# Side-chain swaps in a minibinder against a PLAT domain-containing protein

The target is a PLAT domain-containing protein from Bifurcata, possibly a single domain of it.

Target sequence: MLGVGSQVLNLPTLVYKVRVATGNRWGSATFDSVSITLVGLKGESPKQLLDKTGKDFIPGAVDDYEILSDRHLGPLLLIRLHKEPYQFFPEDPWFCDFVQLTDPDGQIFHFPCYQWIEGYQDLELREGTGEII

Starting minibinder: QKELERLLYFLKLFERMTPDNQEAFLKMSKNLREKEDRGEPFTEEEEHDFRKVQYFPDEAWEILEAIYKLKKLNQ

In silico complex, binder last:
Amino acid sequence: MLGVGSQVLNLPTLVYKVRVATGNRWGSATFDSVSITLVGLKGESPKQLLDKTGKDFIPGAVDDYEILSDRHLGPLLLIRLHKEPYQFFPEDPWFCDFVQLTDPDGQIFHFPCYQWIEGYQDLELREGTGEII
Amino acid sequence: QKELERLLYFLKLFERMTPDNQEAFLKMSKNLREKEDRGEPFTEEEEHDFRKVQYFPDEAWEILEAIYKLKKLNQ
Repeated sequence: MLGVGSQVLNLPTLVYKVRVATGNRWGSATFDSVSITLVGLKGESPKQLLDKTGKDFIPGAVDDYEILSDRHLGPLLLIRLHKEPYQFFPEDPWFCDFVQLTDPDGQIFHFPCYQWIEGYQDLELREGTGEII
Repeated sequence: QKELERLLYFLKLFERMTPDNQEAFLKMSKNLREKEDRGEPFTEEEEHDFRKVQYFPDEAWEILEAIYKLKKLNQ
């Protein structure tokens, strides 16, 4: 393995702020693992787990996360939500209201969802409309 | 109120687990609580698991163990 010179981190680490709103009804929560991929005009982010201090995705919550990218993705076109099994827990449907992204320049992108995400799936939401692709 | 809602949600999930998964979950949860009580550091994976386990009220664990034991007896 080459030393420090083998890293491709000579670009700044960029922060995308992710805000996720879970529905307010009883049962909207999920214990499933939820990850996000950002898809911009100039590229895609890595898939990253949405995990913060405290319980994520409880009813009525607005959860804030930071995810990292080694490059600017340009205008965001869609996001991909990945709902996956968590350990010994059974599949746990999630009602997601919306996801909001703030890019490193402070530009805000909206991804309405307003639907149940059932099973283990990848769901793509279009910016502005939340239309499923 | 909020604690009761968390307990009921958790019981719903626990009831849907297989007996083997119920046992595995209880063992994981007990291990994490014991590590925390001893002041032992968590790995990154254990930190994630601990945050999920902490969602359940502390009072729930005795109830869950009793439910699990009863289900084993009635099989």

All structures and binding outcomes here come from computation, and none from experiment.

## E5V and N21L

With E5V and N21L, the design is much less likely to bind, by the model. In the starting binder, Glu5 on helix 1 grazes the target's Trp26, and Asn21 on helix 2 rests against the target's Phe88. Both swaps replace polar groups with hydrocarbon, but the complex cannot be placed reliably, so the contacts offer no explanation.

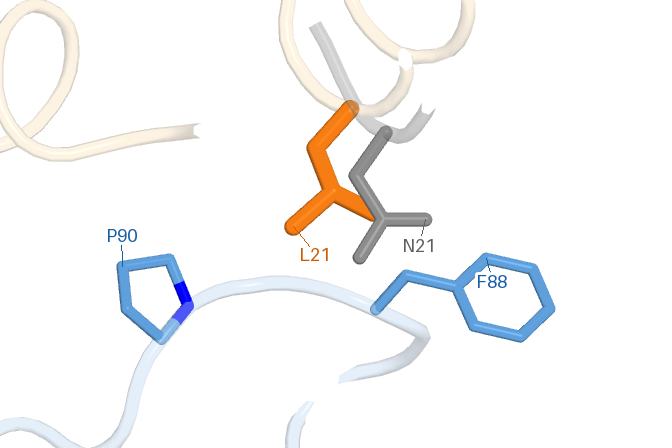
N21L near the target's Phe88 and Pro90, with the old side chain gray, the new one orange and target residues blue. In every panel, a dashed line is a polar contact in that particular model; the description keeps to bonds found in a majority of the models.

## Y9W and F56I

Y9W with F56I comes out behind in the prediction. The binder's Tyr9 lies against the target's Ala29, Phe31 and Asp92, and hydrogen-bonds to that aspartate. Trp9 touches Trp26 and Phe31 and gives up the bond. In a binder loop, Phe56 meets the target's Phe31 and Phe89, whereas Ile56 holds neither. The binder's Phe10 picks up both rings, apparently without making good the losses.

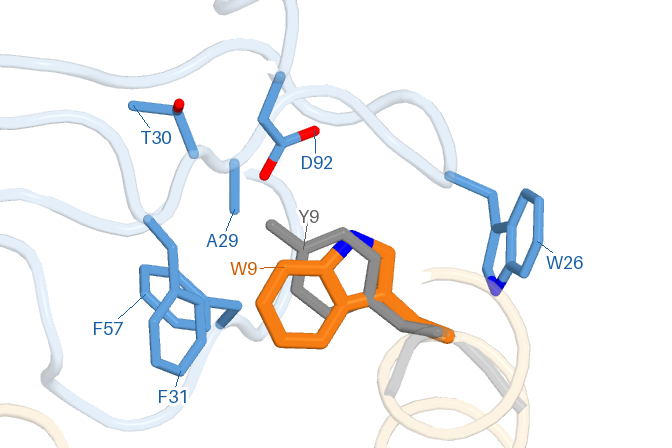
Y9W among the target's Trp26, Ala29, Phe31 and Asp92.

## Y9F and L13F

Combining Y9F and L13F makes the modelled interaction much weaker, with no dependable binding geometry. Phe9 lacks the hydroxyl suited to the target's Asp92. Along the same helix, Leu13 fits among the target's Phe31, Phe89, Pro90 and Asp92, where a rigid ring may be too bulky. Either swap could be responsible.

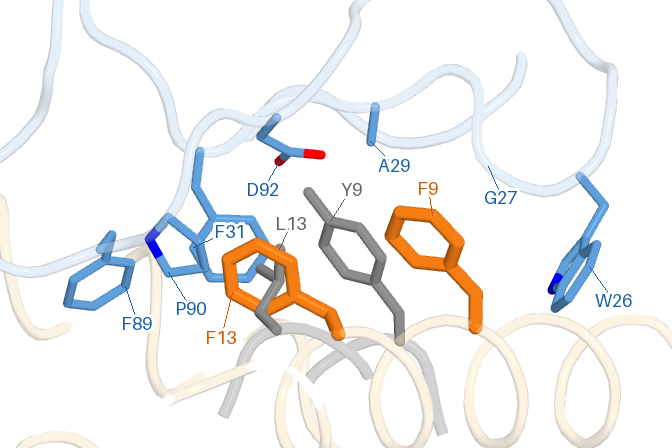
L13F and Y9F beside the target's Ala29, Phe31, Phe89, Pro90 and Asp92.

## M17Y and F56L

The design carrying M17Y and F56L is expected to be a far weaker binder. Both binder positions are in loops and share the target's Phe89, with Met17 also touching Pro90 and Phe56 touching Phe31. Stiffening one side chain while removing the other's ring may spoil that fit, though the resulting complex is too uncertain to tell.

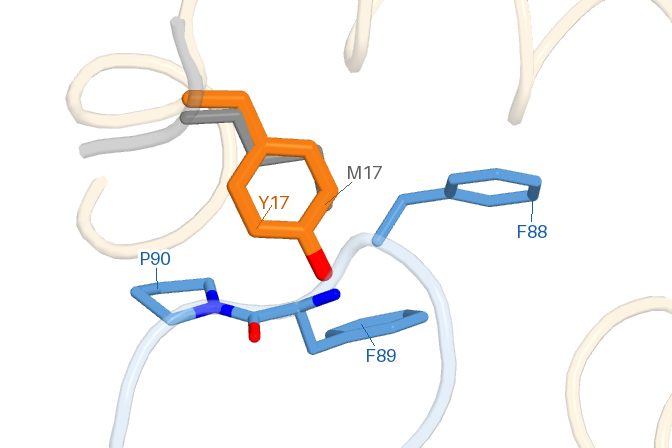
M17Y, laid onto the earlier design's pose, near the target's Phe88, Phe89 and Pro90.

## L13M and N21S

The modelled interaction gets weaker with L13M and N21S. The binder's Ser21 still touches the target's Phe88, as asparagine does. Met13 keeps the target's Pro90 and Asp92 but loses Phe31 and Phe89. That loss is the more visible change, and suggests that branched leucine fills this aromatic corner particularly well.

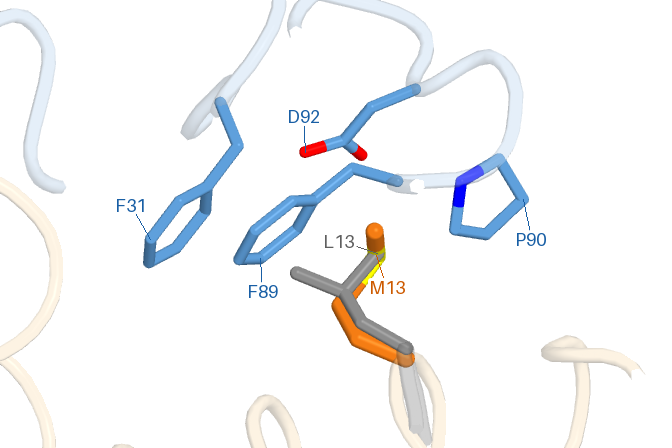
L13M facing the target's Phe31, Phe89, Pro90 and Asp92.

## F25L and D49H

F25L with D49H comes out ahead in the prediction and becomes the running best. On helix 2, Leu25 retains phenylalanine's contacts with the target's Phe88 and Phe89. On helix 3, Asp49 hydrogen-bonds to the target's Tyr86 and Gln87; His49 keeps the Gln87 bond and also leans against that residue.

The binder's His48 now lies against Tyr86 and its Val53 reaches Phe89, while Met17 lets go of Phe89. A smaller side chain at 25 and the loss of a charge at 49 may let the helices settle closer, but the two effects cannot be separated.

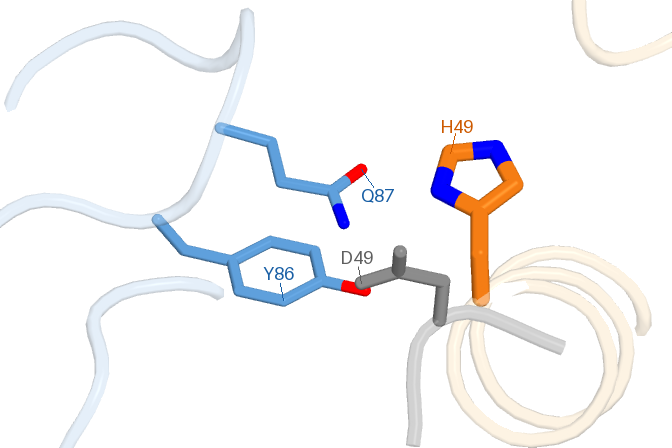
D49H next to the target's Tyr86 and Gln87.

## Y9R and R16N

Adding Y9R and R16N to the new running best leaves it far less likely to bind, by the model, and without a settled position. The binder's Tyr9 hydrogen-bonds here to both the target's Asp92 and the backbone of Phe31. Arg16 stretches across the target's Pro90 to the backbone of Glu91. Arginine at 9 could in principle pair with Asp92, but it lacks the ring, and asparagine at 16 is probably too short.

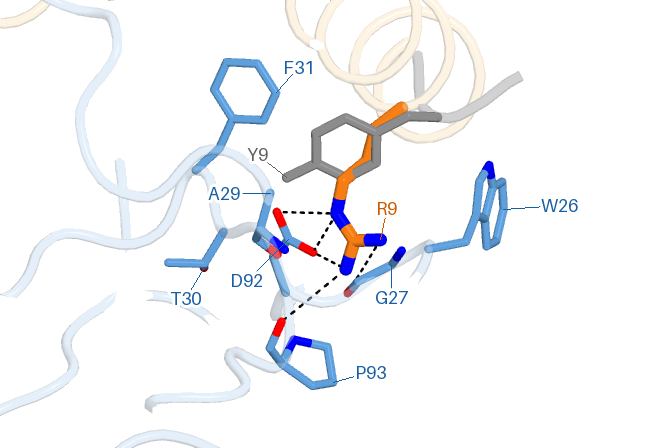
Y9R near the target's Trp26, Ala29, Phe31 and Asp92.

## L25P and Y55F

With L25P and Y55F, the design is expected to be a weaker binder. Pro25 keeps the target's Phe88 but loses Phe89, and proline tends to disrupt a helix. On helix 3, Phe55 preserves tyrosine's contacts with the target's Lys55 and Ile58. Proline is the more obvious suspect, although the missing hydroxyl could matter too.

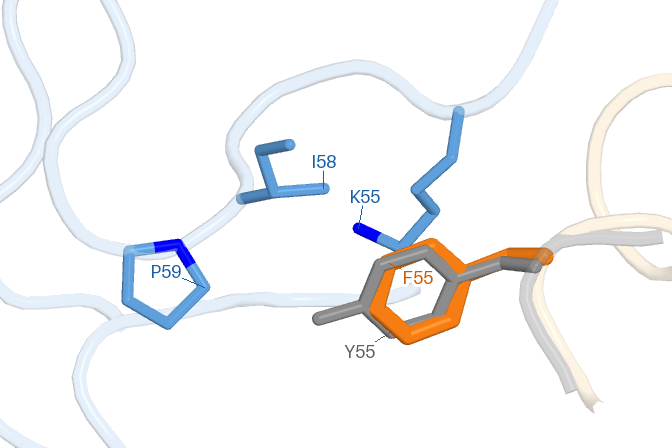
Y55F against the target's Lys55, Ile58 and Pro59.

## R16N and K52S

R16N together with K52S falls far behind in the prediction. Asn16 still touches the target's Pro90 but makes no bond to the Glu91 backbone. The binder's Lys52 runs along the target's Phe31 and Tyr86 and forms a salt bridge with Asp56; Ser52 keeps only Phe31. Both sites seem to need a long side chain that covers hydrophobic surface and ends in a polar group.

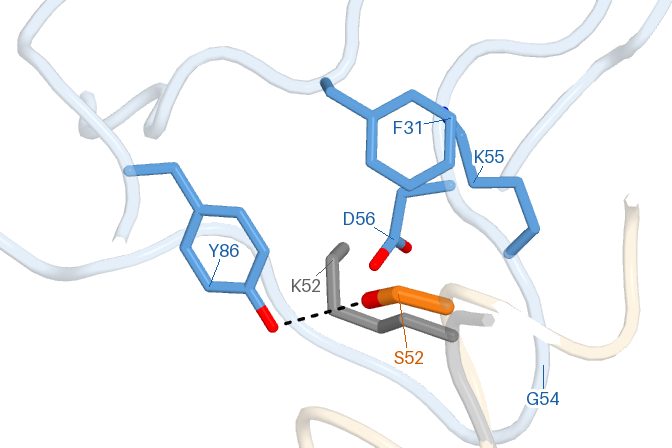
K52S among the target's Phe31, Asp56 and Tyr86.

## Y9L and R16M

The modelled interaction weakens sharply with Y9L and R16M, and no reliable complex emerges. Both side chains offer hydrophobic bulk, but neither can replace the hydrogen bonds that Tyr9 and Arg16 make to the target's Asp92 and the backbones of Phe31 and Glu91. Bulk alone is probably not enough here.

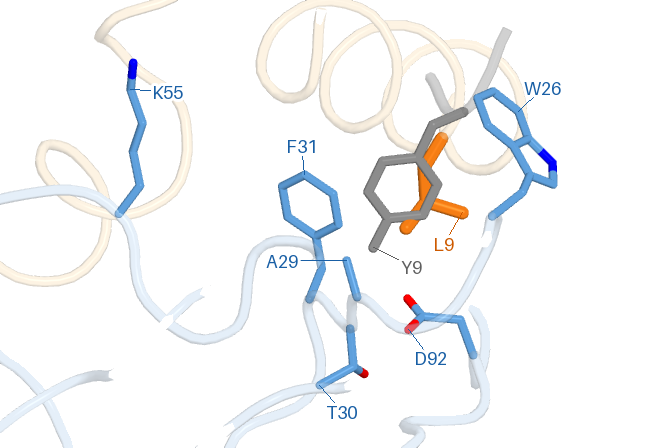
Y9L near the target's Ala29, Phe31 and Asp92.

## K12E and F56A

K12E with F56A is expected to be a much weaker binder. Lys12 on helix 1 lies against the target's Trp26, and Phe56 against Phe31 and Phe89; neither replacement makes a lasting contact. A tryptophan face generally suits lysine better than glutamate, and alanine cannot fill a ring's space. The binder's Phe10 and Tyr55 take up Phe31, evidently without compensating.

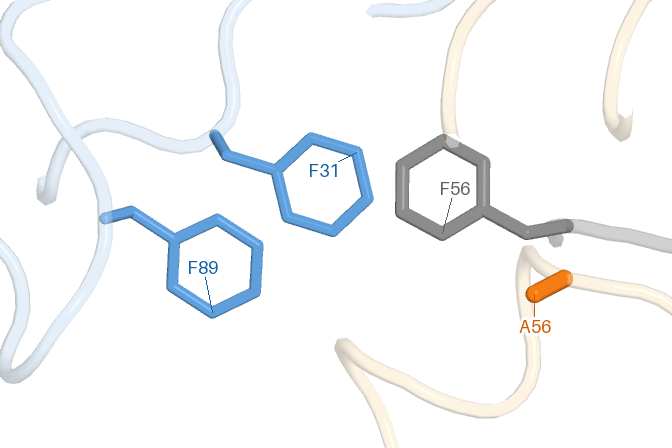
F56A opposite the target's Phe31 and Phe89.

## L25Q and K52L

The design with L25Q and K52L is much less likely to bind, by the model, which finds no trustworthy arrangement. Gln25 brings a polar amide to the site facing the target's Phe88 and Phe89, while Leu52 cannot make lysine's salt bridge to the target's Asp56. Either mismatch might account for the result.

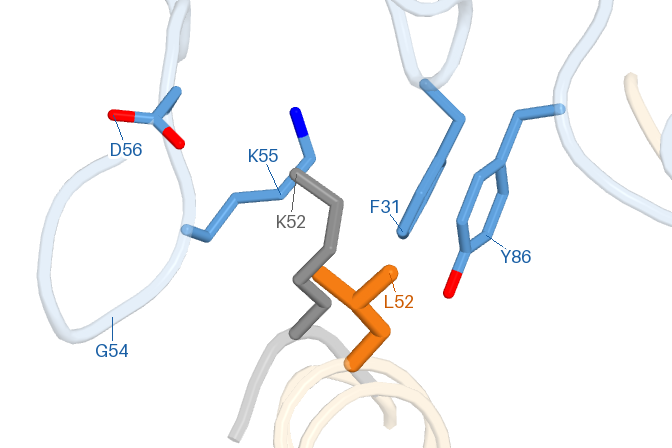
K52L near the target's Phe31, Asp56 and Tyr86.

## E5D and L25F

E5D and L25F put the design well behind in the prediction. In the running best, Glu5 touches the target's Trp26 and shares a hydrogen bond with it involving backbone; the shorter Asp5 loses hold. Phe25 meets the target's Phe88 and Phe89 just as leucine does, but the binder's Met28 loses Phe88, Val53 loses Phe89 and Tyr55 loses Ile58. The larger ring may crowd its neighbors.

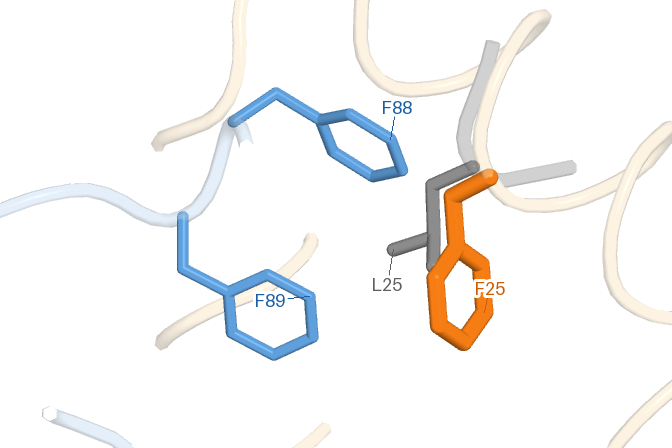
L25F against the target's Phe88 and Phe89.

## H48M and Y55K

With H48M and Y55K, the modelled interaction gets far weaker and the binder's placement becomes uncertain. His48 on helix 3 hydrogen-bonds to the target's Asp51 and Tyr86, a role methionine cannot fill. The other swap replaces a ring resting on the target's Lys55 and Ile58 with a positive charge, which that lysine may repel.

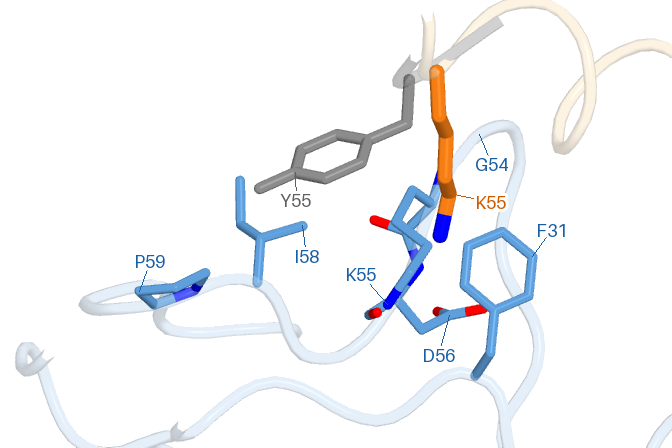
Y55K, laid onto the earlier design's pose, near the target's Lys55, Asp56 and Ile58.

## D20E and S29D

The design with D20E and S29D is expected to be a stronger binder, and it takes over as the running best. Neither helix 2 position contacts the target consistently, before or after. Elsewhere, the binder's Met17 trades the target's Phe88 for Phe89, and Tyr9 draws away from Phe31. These shifts do not explain the gain; an indirect effect on the helix or on overall charge is possible.

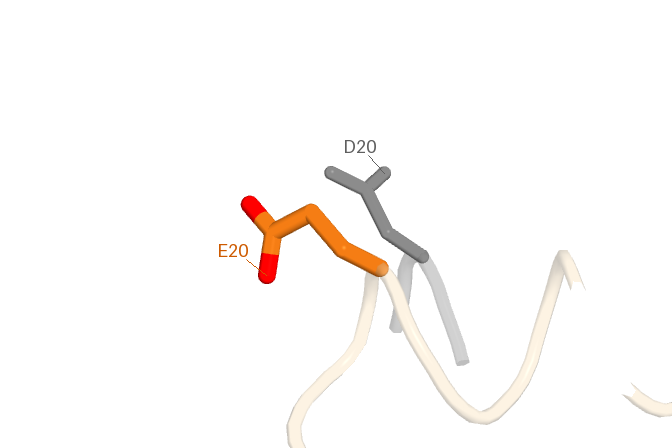
D20E, with no target residue close enough to be drawn.

## L25F and Y55Q

Made on this running best, L25F with Y55Q comes out far behind in the prediction. Phe25 again keeps the target's Phe88 and Phe89. Gln55 leaves the target's Lys55 and Ile58 and touches Phe31 instead. New contacts appear, including one from the binder's Arg51 to the target's Thr53, but seem a poor substitute for the original packing.

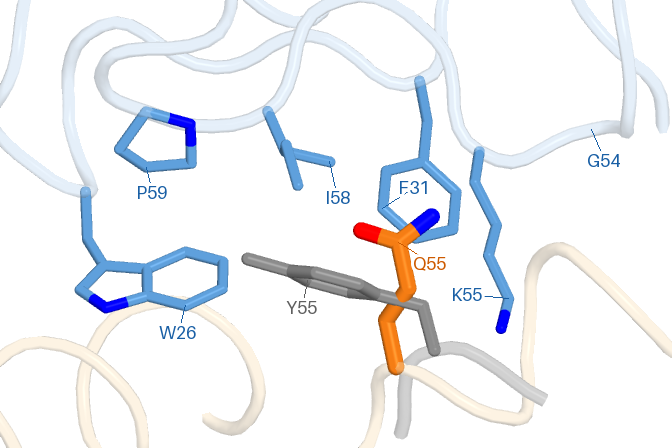
Y55Q among the target's Phe31, Lys55 and Ile58.

## R6Y and Y55Q

R6Y paired with Y55Q is far less likely to bind, by the model. Arg6 on helix 1 has no regular partner, whereas Tyr6 reaches the target's Lys55 and Ile58. Gln55 loses Ile58, touches Gly54 and Lys55, and hydrogen-bonds to the backbone of the target's Asp56. The binder's His49 also takes over the Tyr86 hydrogen bond from His48. A ring supplied from another helix does not appear to replace Tyr55.

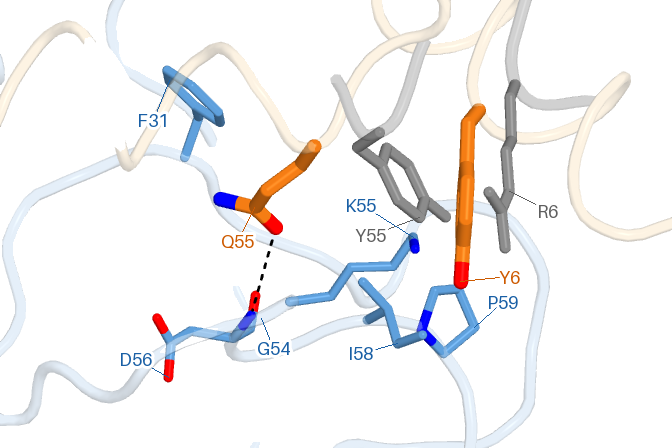
Y55Q and R6Y around the target's Gly54, Lys55, Asp56 and Ile58.

## N21L and Y55Q

N21L and Y55Q weaken the modelled interaction greatly, leaving no credible binding geometry. The swaps remove the asparagine beside the target's Phe88 and the ring against Lys55 and Ile58. Each has already appeared in a design predicted to be far weaker, but never alone, so their shares remain unknown.

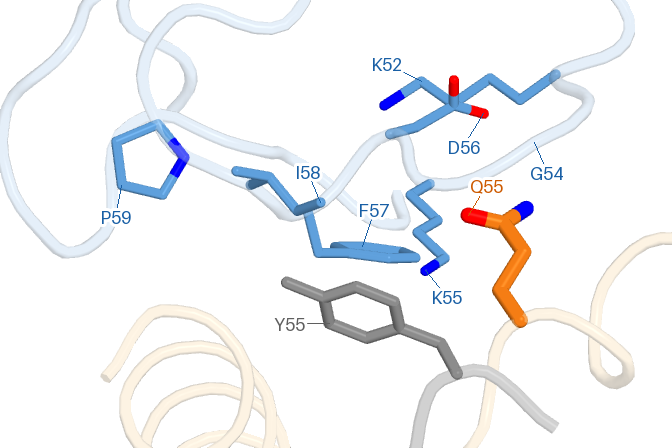
Y55Q near the target's Gly54, Lys55, Asp56 and Ile58.

## Y9H and R16H

With Y9H and R16H, the design is expected to be a much weaker binder. His9 reproduces tyrosine's contact with the target's Ala29 and its hydrogen bond to Asp92. His16 stays against the target's Pro90 but misses the Glu91 backbone, and the binder's Tyr55 slips off the target's Lys55. Arginine's reach again looks important, though the smaller ring at 9 may also cost something.

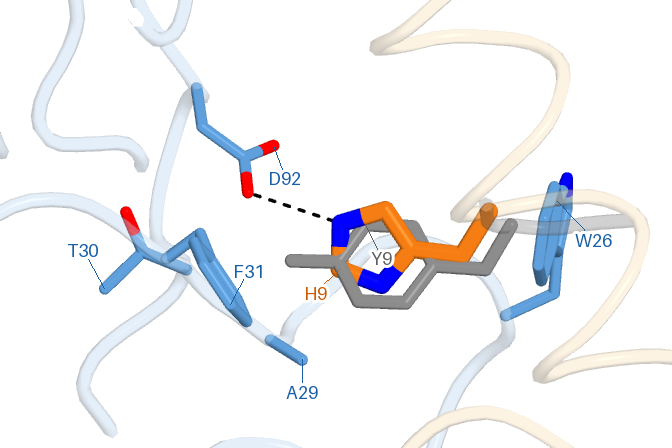
Y9H beside the target's Ala29, Phe31 and Asp92.

## The final design and what the target favors

The best design overall carries D20E, F25L, S29D and D49H. It comes out far ahead of the start in the prediction, and its interface is modelled with confidence.

Final sequence: QKELERLLYFLKLFERMTPENQEALLKMDKNLREKEDRGEPFTEEEEHHFRKVQYFPDEAWEILEAIYKLKKLNQ

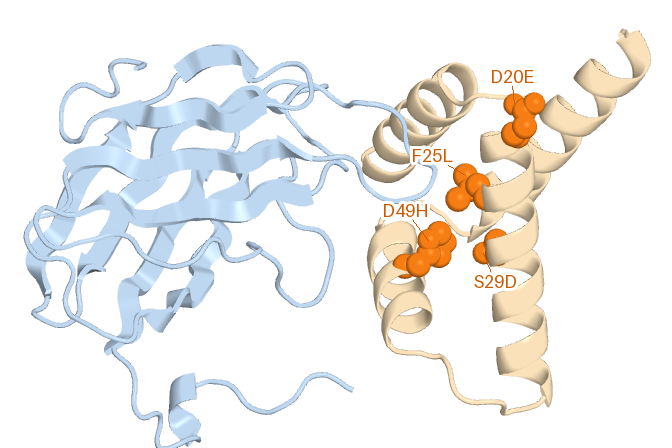
The final complex, with the target pale blue, the binder pale orange and the side chains that differ from the start as orange spheres.

The predictions favor a hydrophobic center fitted to the target's loop residues Phe31, Phe88, Phe89 and Pro90. The binder supplies Leu13, Met17, Leu25 and Phe56, with Asn21, Ala24 and Met28 around Phe88. Shape seems to matter: the preferred designs have leucine at 13 and 25 and a ring at 56.

Around this center, they favor side chains that combine packing with a polar bond: Tyr9 to the target's Asp92, Arg16 to the Glu91 backbone, His48 to Asp51 and Tyr86, His49 to Gln87, and Lys52 to Asp56. The binder's Glu5 and Lys12 cover Trp26, and Tyr55 covers Lys55 and Ile58. Acidic residues at 20 and 29 are favored together, away from the interface.

Because every swap came paired, these preferences are inferences. The predictions argue against replacing Tyr9 or Tyr55, shortening Arg16, removing Lys52's charge, shrinking Phe56, or putting proline or a polar residue at 25.